Engineer: The site on this acyl-CoA N-acyltransferase from Endogonaceae mixes greasy helical side chains with polar groups and a loop bearing an acid. How does a 67-residue minibinder cover the grease without stranding the polar atoms?

The target sequence is MSTASETSDSSVLDFPSADSTFFKANTYHITPDVCLTPFLNTDVLALVHIHATSPNIERFTNNTQNPYTVTDAVEFLLRAQRDLIHEPTGTCLKFAIRDSRTMKLVGLLGVFRSWKYGPGDERWWSLGYALAEAWTRRGIVTACVRCVMEQVGRKLGARWWECQAMVGNLASRKVLEKCGFVLVEEVEGGMEKRVRGPDGKIRVERIDAWFFEKKE

The starting binder is MEVVVIQDFAPANVSPREVEEAIEEQLELAREYGIDDVEVEVKRAFREDGGELVPVIRIIYRFTAPR

Predicted structure:
Amino acid sequence: MSTASETSDSSVLDFPSADSTFFKANTYHITPDVCLTPFLNTDVLALVHIHATSPNIERFTNNTQNPYTVTDAVEFLLRAQRDLIHEPTGTCLKFAIRDSRTMKLVGLLGVFRSWKYGPGDERWWSLGYALAEAWTRRGIVTACVRCVMEQVGRKLGARWWECQAMVGNLASRKVLEKCGFVLVEEVEGGMEKRVRGPDGKIRVERIDAWFFEKKE
Amino acid sequence: MEVVVIQDFAPANVSPREVEEAIEEQLELAREYGIDDVEVEVKRAFREDGGELVPVIRIIYRFTAPR
Repeated sequence: MSTASETSDSSVLDFPSADSTFFKANTYHITPDVCLTPFLNTDVLALVHIHATSPNIERFTNNTQNPYTVTDAVEFLLRAQRDLIHEPTGTCLKFAIRDSRTMKLVGLLGVFRSWKYGPGDERWWSLGYALAEAWTRRGIVTACVRCVMEQVGRKLGARWWECQAMVGNLASRKVLEKCGFVLVEEVEGGMEKRVRGPDGKIRVERIDAWFFEKKE
Repeated sequence: MEVVVIQDFAPANVSPREVEEAIEEQLELAREYGIDDVEVEVKRAFREDGGELVPVIRIIYRFTAPR
């Protein structure tokens, strides 16, 4: 059990490079303009940039803080690096959404074990996503989610999916419903949101949540 | 927090000018978000890829991020 996780004097990001076999094998072409790829070490500052220019990300995601700092980006990527691969299958679980023409990061999508059912049933999976505001309202997240459930889900043996969204996040609700998710529950205080206070310290707030499931 | 970022290129896929452009892109972003003292090292190295060692052009960025 770790008790002093953030006292390290240096952090090394070591994602496979864009030219690697791993990166190529885990790149999915979504539209002519958009692809999903593993993260790159150089995504640190791009993450800071999309958070700084997209207040919708901070408002509707539970693990983003305002202001979003370089340290926040490094910590996010270190967690993504740690959780990058589903060890039994070798499948990549953490993706950047990229502008295919420039390869610049414009969003992110993560796949993870179901928080509710996953400890007991490896067929239940969850996903989360965020997209830079300038890239929204083009069907991109819907297409990415569909691709991931089909392509990545098949590799994982995923059969059922769950997702959460903050109450009031109508855009995410529409995405999930288009992808075949059904709203199954609204829970007062059902989601934790990490918030940075004026002193720079992280606190946890409880936010009302919608819970969605896809069992087909 | 001390941060090390490694950016590798296959030598066949990158020119010296493109390496310089990659560095400038990262340094410009770093300056935009308050990181002014980035140490940059460029060297030839090898990495494992698919069970084989392959040559790379490696850029190493070192900087301090505020906590």

Analyst: Initially, the binder's first strand and helix lie against target helices, while its second strand meets the region around target T21. All structures and binding effects here are a model's predictions, presumably reasonable but not measured.

Engineer: Trial 1 mutates the binder with D8S and A65H. D8 grazes target S17 and D19, and A65 rests on target V70.

Analyst: The result is a large predicted loss. H65 hydrogen-bonds to target T71 and S8 brushes T42, but the pose shifts and binder M1 loses its contacts. Histidine may be too bulky here, though neither mutation is isolated.

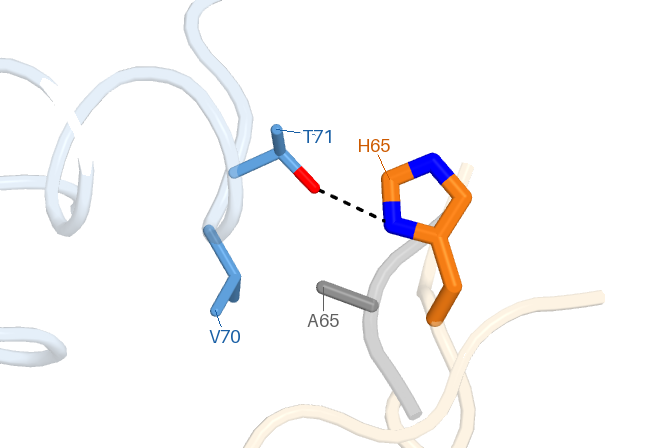
A65H near target V70 and T71, with the old side chain gray, the new orange and target residues blue. The close-ups each come from a single predicted structure, whose polar contacts are dashed; only those that persist from model to model count as bonds in the text.

Engineer: What about V5I with F46L? V5 lies against target N41 and T42, while F46 has no lasting target contact.

Analyst: This is expected to be a much stronger binder and becomes the running best. I5 also reaches target V44, while L46 stays off the target. The extra carbon could improve packing, but the credit belongs to the pair.

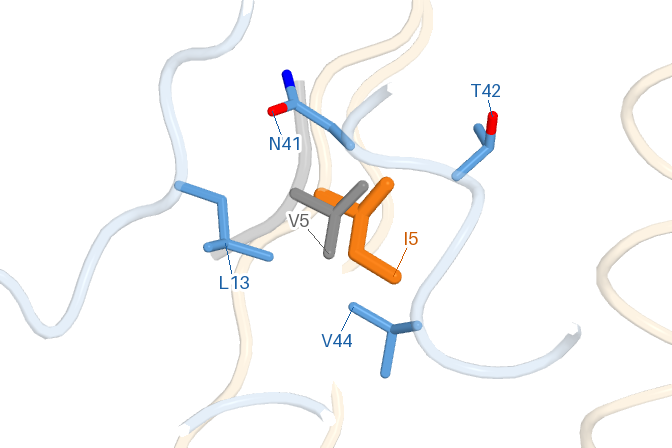
V5I with target L13, N41, T42 and V44.

Engineer: Trial 3 adds G50A and I57V. Neither original residue consistently touches the target.

Analyst: They bring a predicted gain, and both carry forward. A50 meets target T21 and binder N13 settles against target D19, while V57 makes no steady contact. Alanine's methyl may add packing and stiffen its loop.

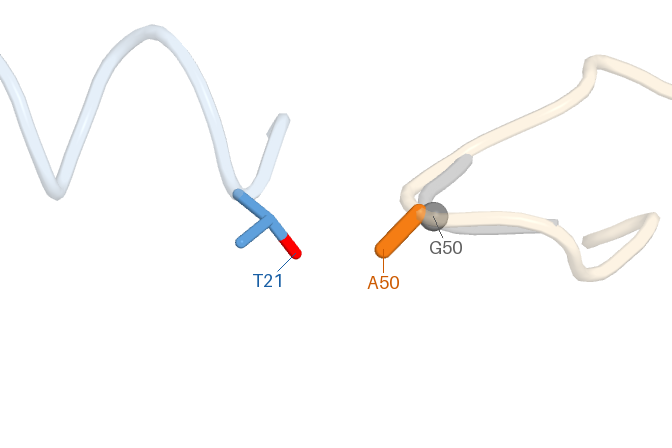
G50A beside target T21.

Engineer: And M1I with V3T? On the first strand, M1 covers target T71 and V74, and V3 also meets V74.

Analyst: Expect a much weaker binder. I1 keeps only target T71, and T3 merely skims S11 and V74. Shorter or more polar side chains probably cover that valine poorly.

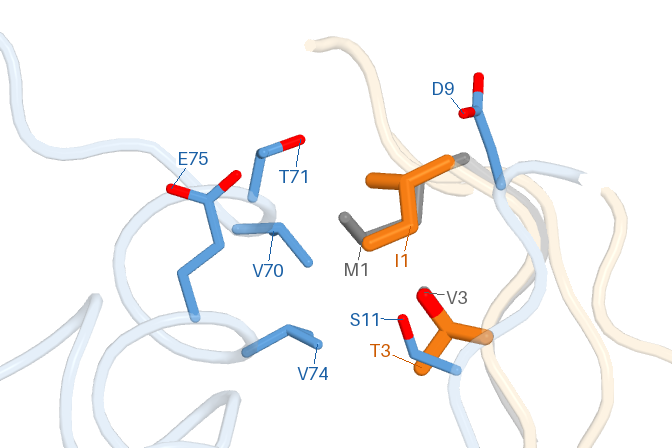
M1I and V3T facing target S11, T71 and V74.

Engineer: Trial 5 is P11A and Y33Q. Loop residue P11 has no steady contact; Y33 touches target V48, H49 and A52 and hydrogen-bonds to H49.

Analyst: A predicted gain makes this the running best. Q33 retains only target V48, and A11 stays clear. However, binder E32 now hydrogen-bonds to target H49, and binder F63 reaches target L45. Removing the ring may let these neighbors settle, though P11A could contribute.

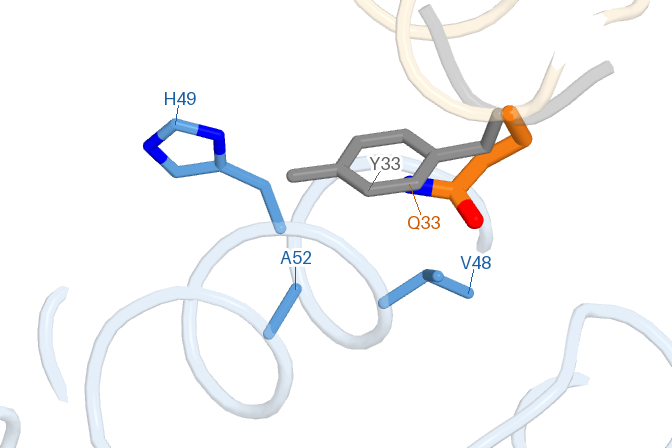
Y33Q with target V48, H49 and A52.

Engineer: How do Q7F and Q26F fare? Both glutamines lean on target T42.

Analyst: They give a large predicted loss. F7 stays on target T42 and F26 moves to L45, while binder L29 and E32 lose target H49. The rings may disturb the helix's seating.

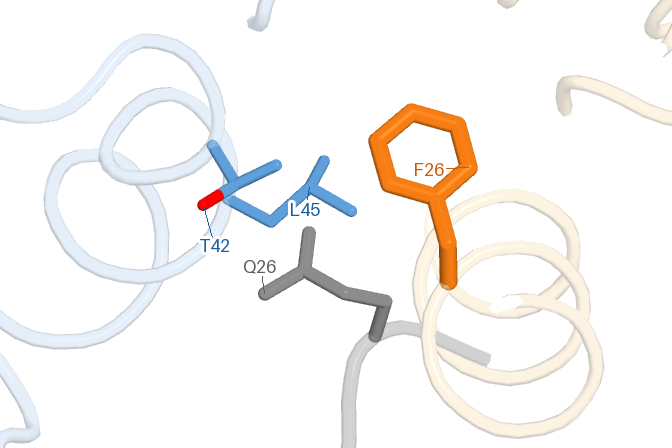
Q26F near target T42 and L45.

Engineer: Trial 7 reverses helix charges with E25K and E32K. E25 grazes target K104, and E32 bonds to target H49.

Analyst: The variant is expected to be a weaker binder. K25 hydrogen-bonds to the target's T102 backbone, but K32 only brushes H49. Losing that bond, or bringing positive charge near target K104, could explain it.

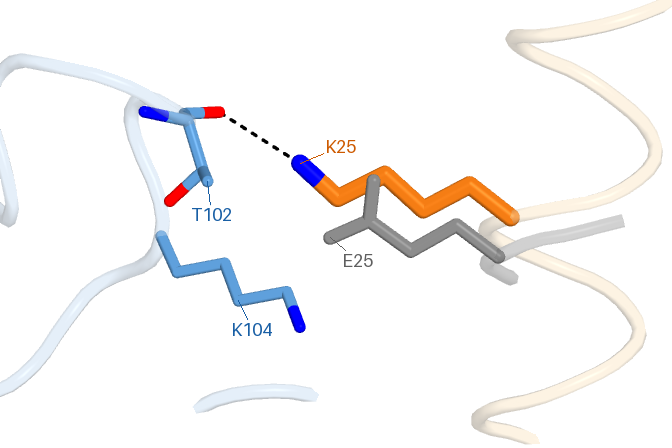
E25K near target T102 and K104.

Engineer: What of E32T with R47N? E32 has its bond to target H49, and R47 lightly touches target S17.

Analyst: It is a large predicted loss. The model cannot place this binder reliably, so contacts offer no explanation.

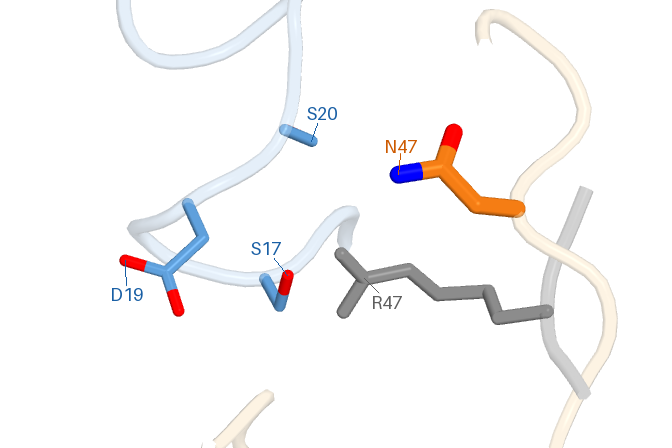
R47N laid onto the earlier design's pose, with target S17, D19 and S20.

Engineer: Trial 9 brings L29E and A30M. L29 sits against target L45 and H49, and A30 just reaches L45.

Analyst: This should be a much weaker binder. Both new residues touch target L45, and E29 forms a salt bridge with target K104, but E32's bond to target H49 disappears. The ion pair may not repay putting charge against a greasy surface.

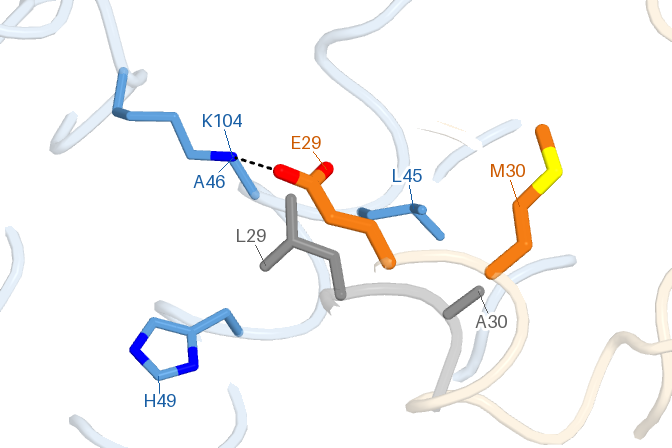
L29E and A30M with target L45, A46, H49 and K104.

Engineer: And L29I with E32L? L29 spans target L45 and H49, while E32 bonds to that histidine.

Analyst: The predicted loss is large. I29 holds only target L45, L32 loses steady contact, and binder F63 leaves L45. Hydrophobicity alone apparently cannot replace leucine's shape and glutamate's hydrogen bond.

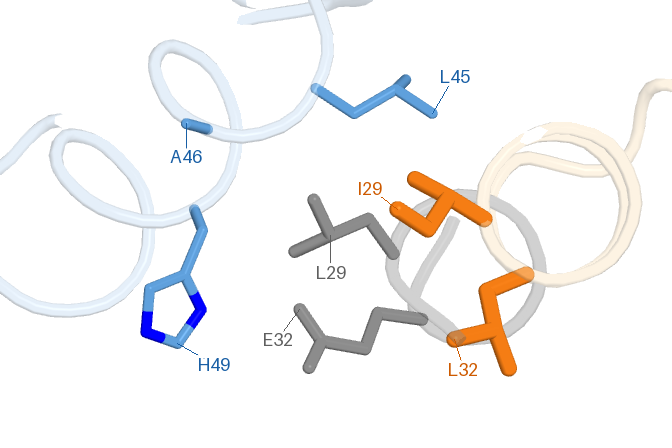
L29I and E32L facing target L45, A46 and H49.

Engineer: Trial 11 has E18Q on the helix and T64E on the third strand. Neither position has a regular target partner.

Analyst: Predicted binding is essentially unchanged, so the running best stays. The replacements also stay off the target, which probably explains the tolerance.

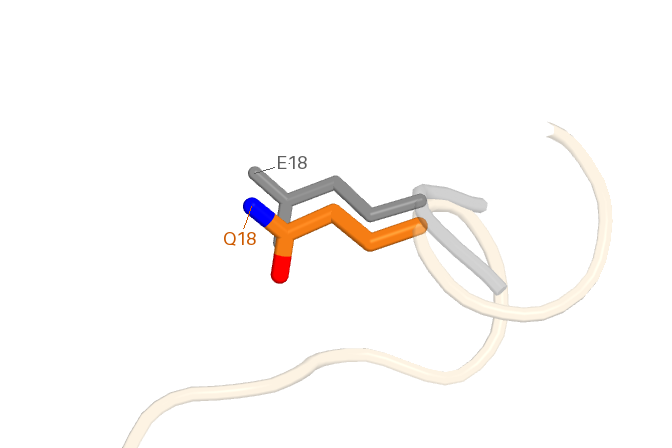
E18Q, with no target residue close enough to draw.

Engineer: What about Q26M and A50G? Q26 contacts target T42, and A50 contacts target T21.

Analyst: Together they yield a large predicted loss. M26 touches target T42 and L45, but G50 gives up T21 and binder F63 loses target V70. This fits a useful methyl at 50, although Q26M could be responsible.

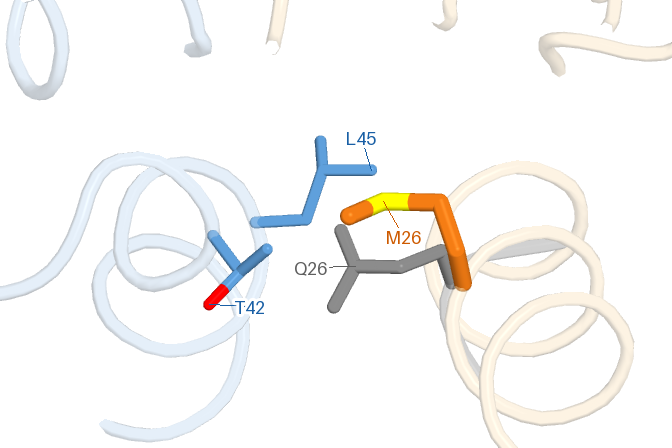
Q26M beside target T42 and L45.

Engineer: Trial 13 pairs I5V with F9M. I5 meets target N41, T42 and V44, and F9 skims target D19.

Analyst: There is no appreciable predicted change, and neither is kept. V5 loses target V44, while M9 still skims D19. Unless M9 compensates, the V44 contact seems dispensable, so F46L may have mattered in trial 2.

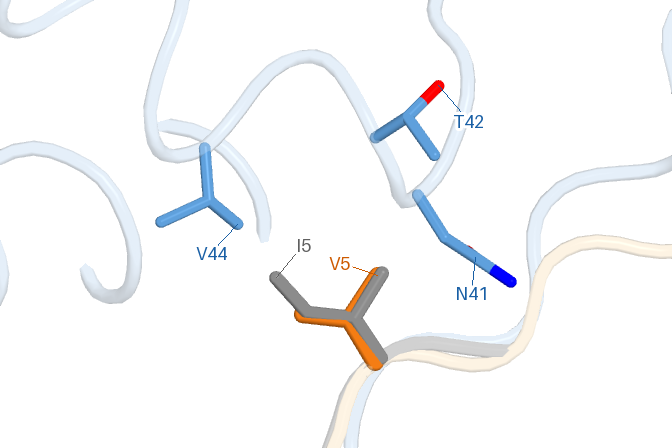
I5V with target N41, T42 and V44.

Engineer: How about L29V and E32V, replacing the leucine on target L45 and H49 and the glutamate bonded to H49?

Analyst: A much weaker binder is expected. V29 keeps target L45, but neither valine holds H49, and binder F63 leaves L45. Valine probably lacks the reach, and it also favors helices less.

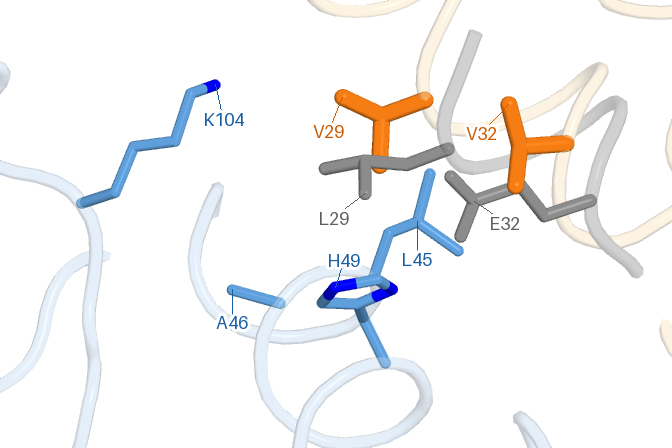
L29V and E32V near target L45, A46, H49 and K104.

Engineer: Trial 15 is I6L with D8L. I6's backbone hydrogen-bonds to target N41, and D8 brushes target S17 and D19.

Analyst: That gives a predicted loss. L6 preserves the backbone bond and L8 grazes target S17, but binder D49 loses its packing around target S20 and T21 and a backbone hydrogen bond. The cost may lie in that indirect disturbance.

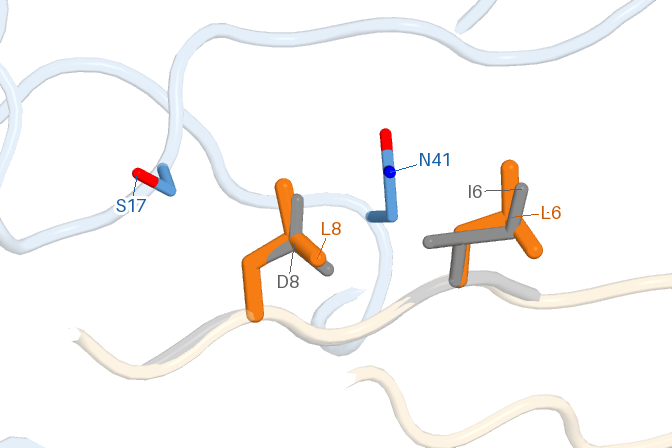
I6L and D8L with target S17 and N41.

Engineer: And I5Y with L29F? I5 lies on target N41, T42 and V44, and L29 on target L45 and H49.

Analyst: The model expects a much weaker binder. Y5 retains its partners, and F29 even adds target A46. The contacts don't explain this; the rings may simply fit poorly.

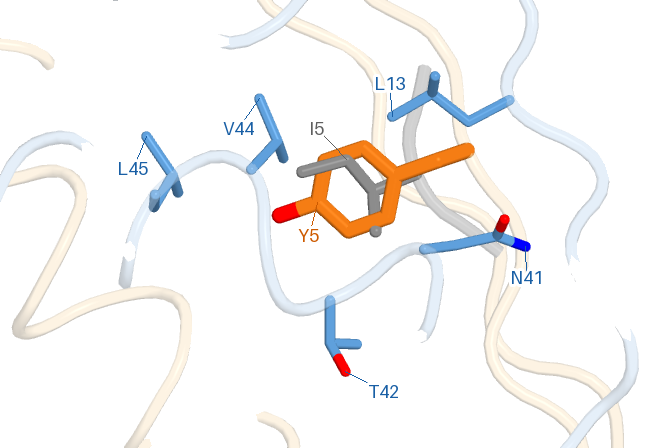
I5Y among target L13, N41, T42, V44 and L45.

Engineer: Trial 17 combines E25L and L29R. E25 lightly meets target K104, and L29 covers target L45 and H49.

Analyst: It comes out as a large predicted loss. L25 has no steady contact, R29 keeps only target L45, and binder F63 slips off L45. Arginine presumably suits this spot less well than leucine.

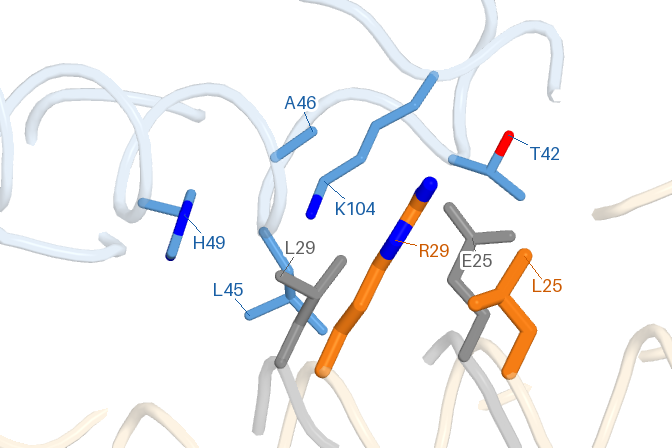
L29R and E25L with target L45, H49 and K104.

Engineer: Which design is best overall?

Analyst: The one from trial 5, carrying V5I, P11A, Y33Q, F46L, G50A and I57V. Its interface is confidently modelled, and it is expected to be a much stronger binder than the start.

Its sequence is MEVVIIQDFAAANVSPREVEEAIEEQLELAREQGIDDVEVEVKRALREDAGELVPVVRIIYRFTAPR

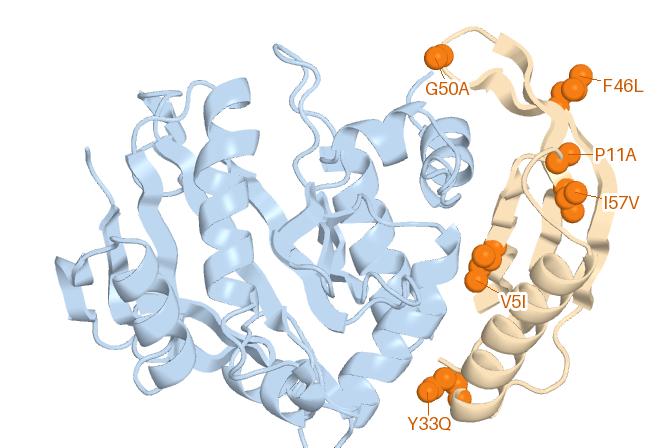
The final complex, with the target pale blue, the binder pale orange and side chains that differ from the start as orange spheres.

Engineer: So what does this target want?

Analyst: The predictions favor moderate nonpolar side chains beside well-placed polar ones. On the binder's helix, that means leucine at 29 against target L45 and H49, glutamate at 32 bonding to H49, and glutamines at 26 and 33 against target T42 and V48.

Elsewhere, they favor binder M1 over target T71 and V74, isoleucine or valine at 5 against target N41 and T42, and binder F63 and A65 on target V70. Binder D49 and A50 hold target T21, while the backbones of binder I6 and A10 bond to target N41 and D19.

They disfavor aromatic pairs at 7 and 26 or at 5 and 29, and every tested replacement of binder L29 or E32. All mutations came in pairs, so these single-position preferences remain inferences. An added contact is a poor guide when established ones are lost elsewhere.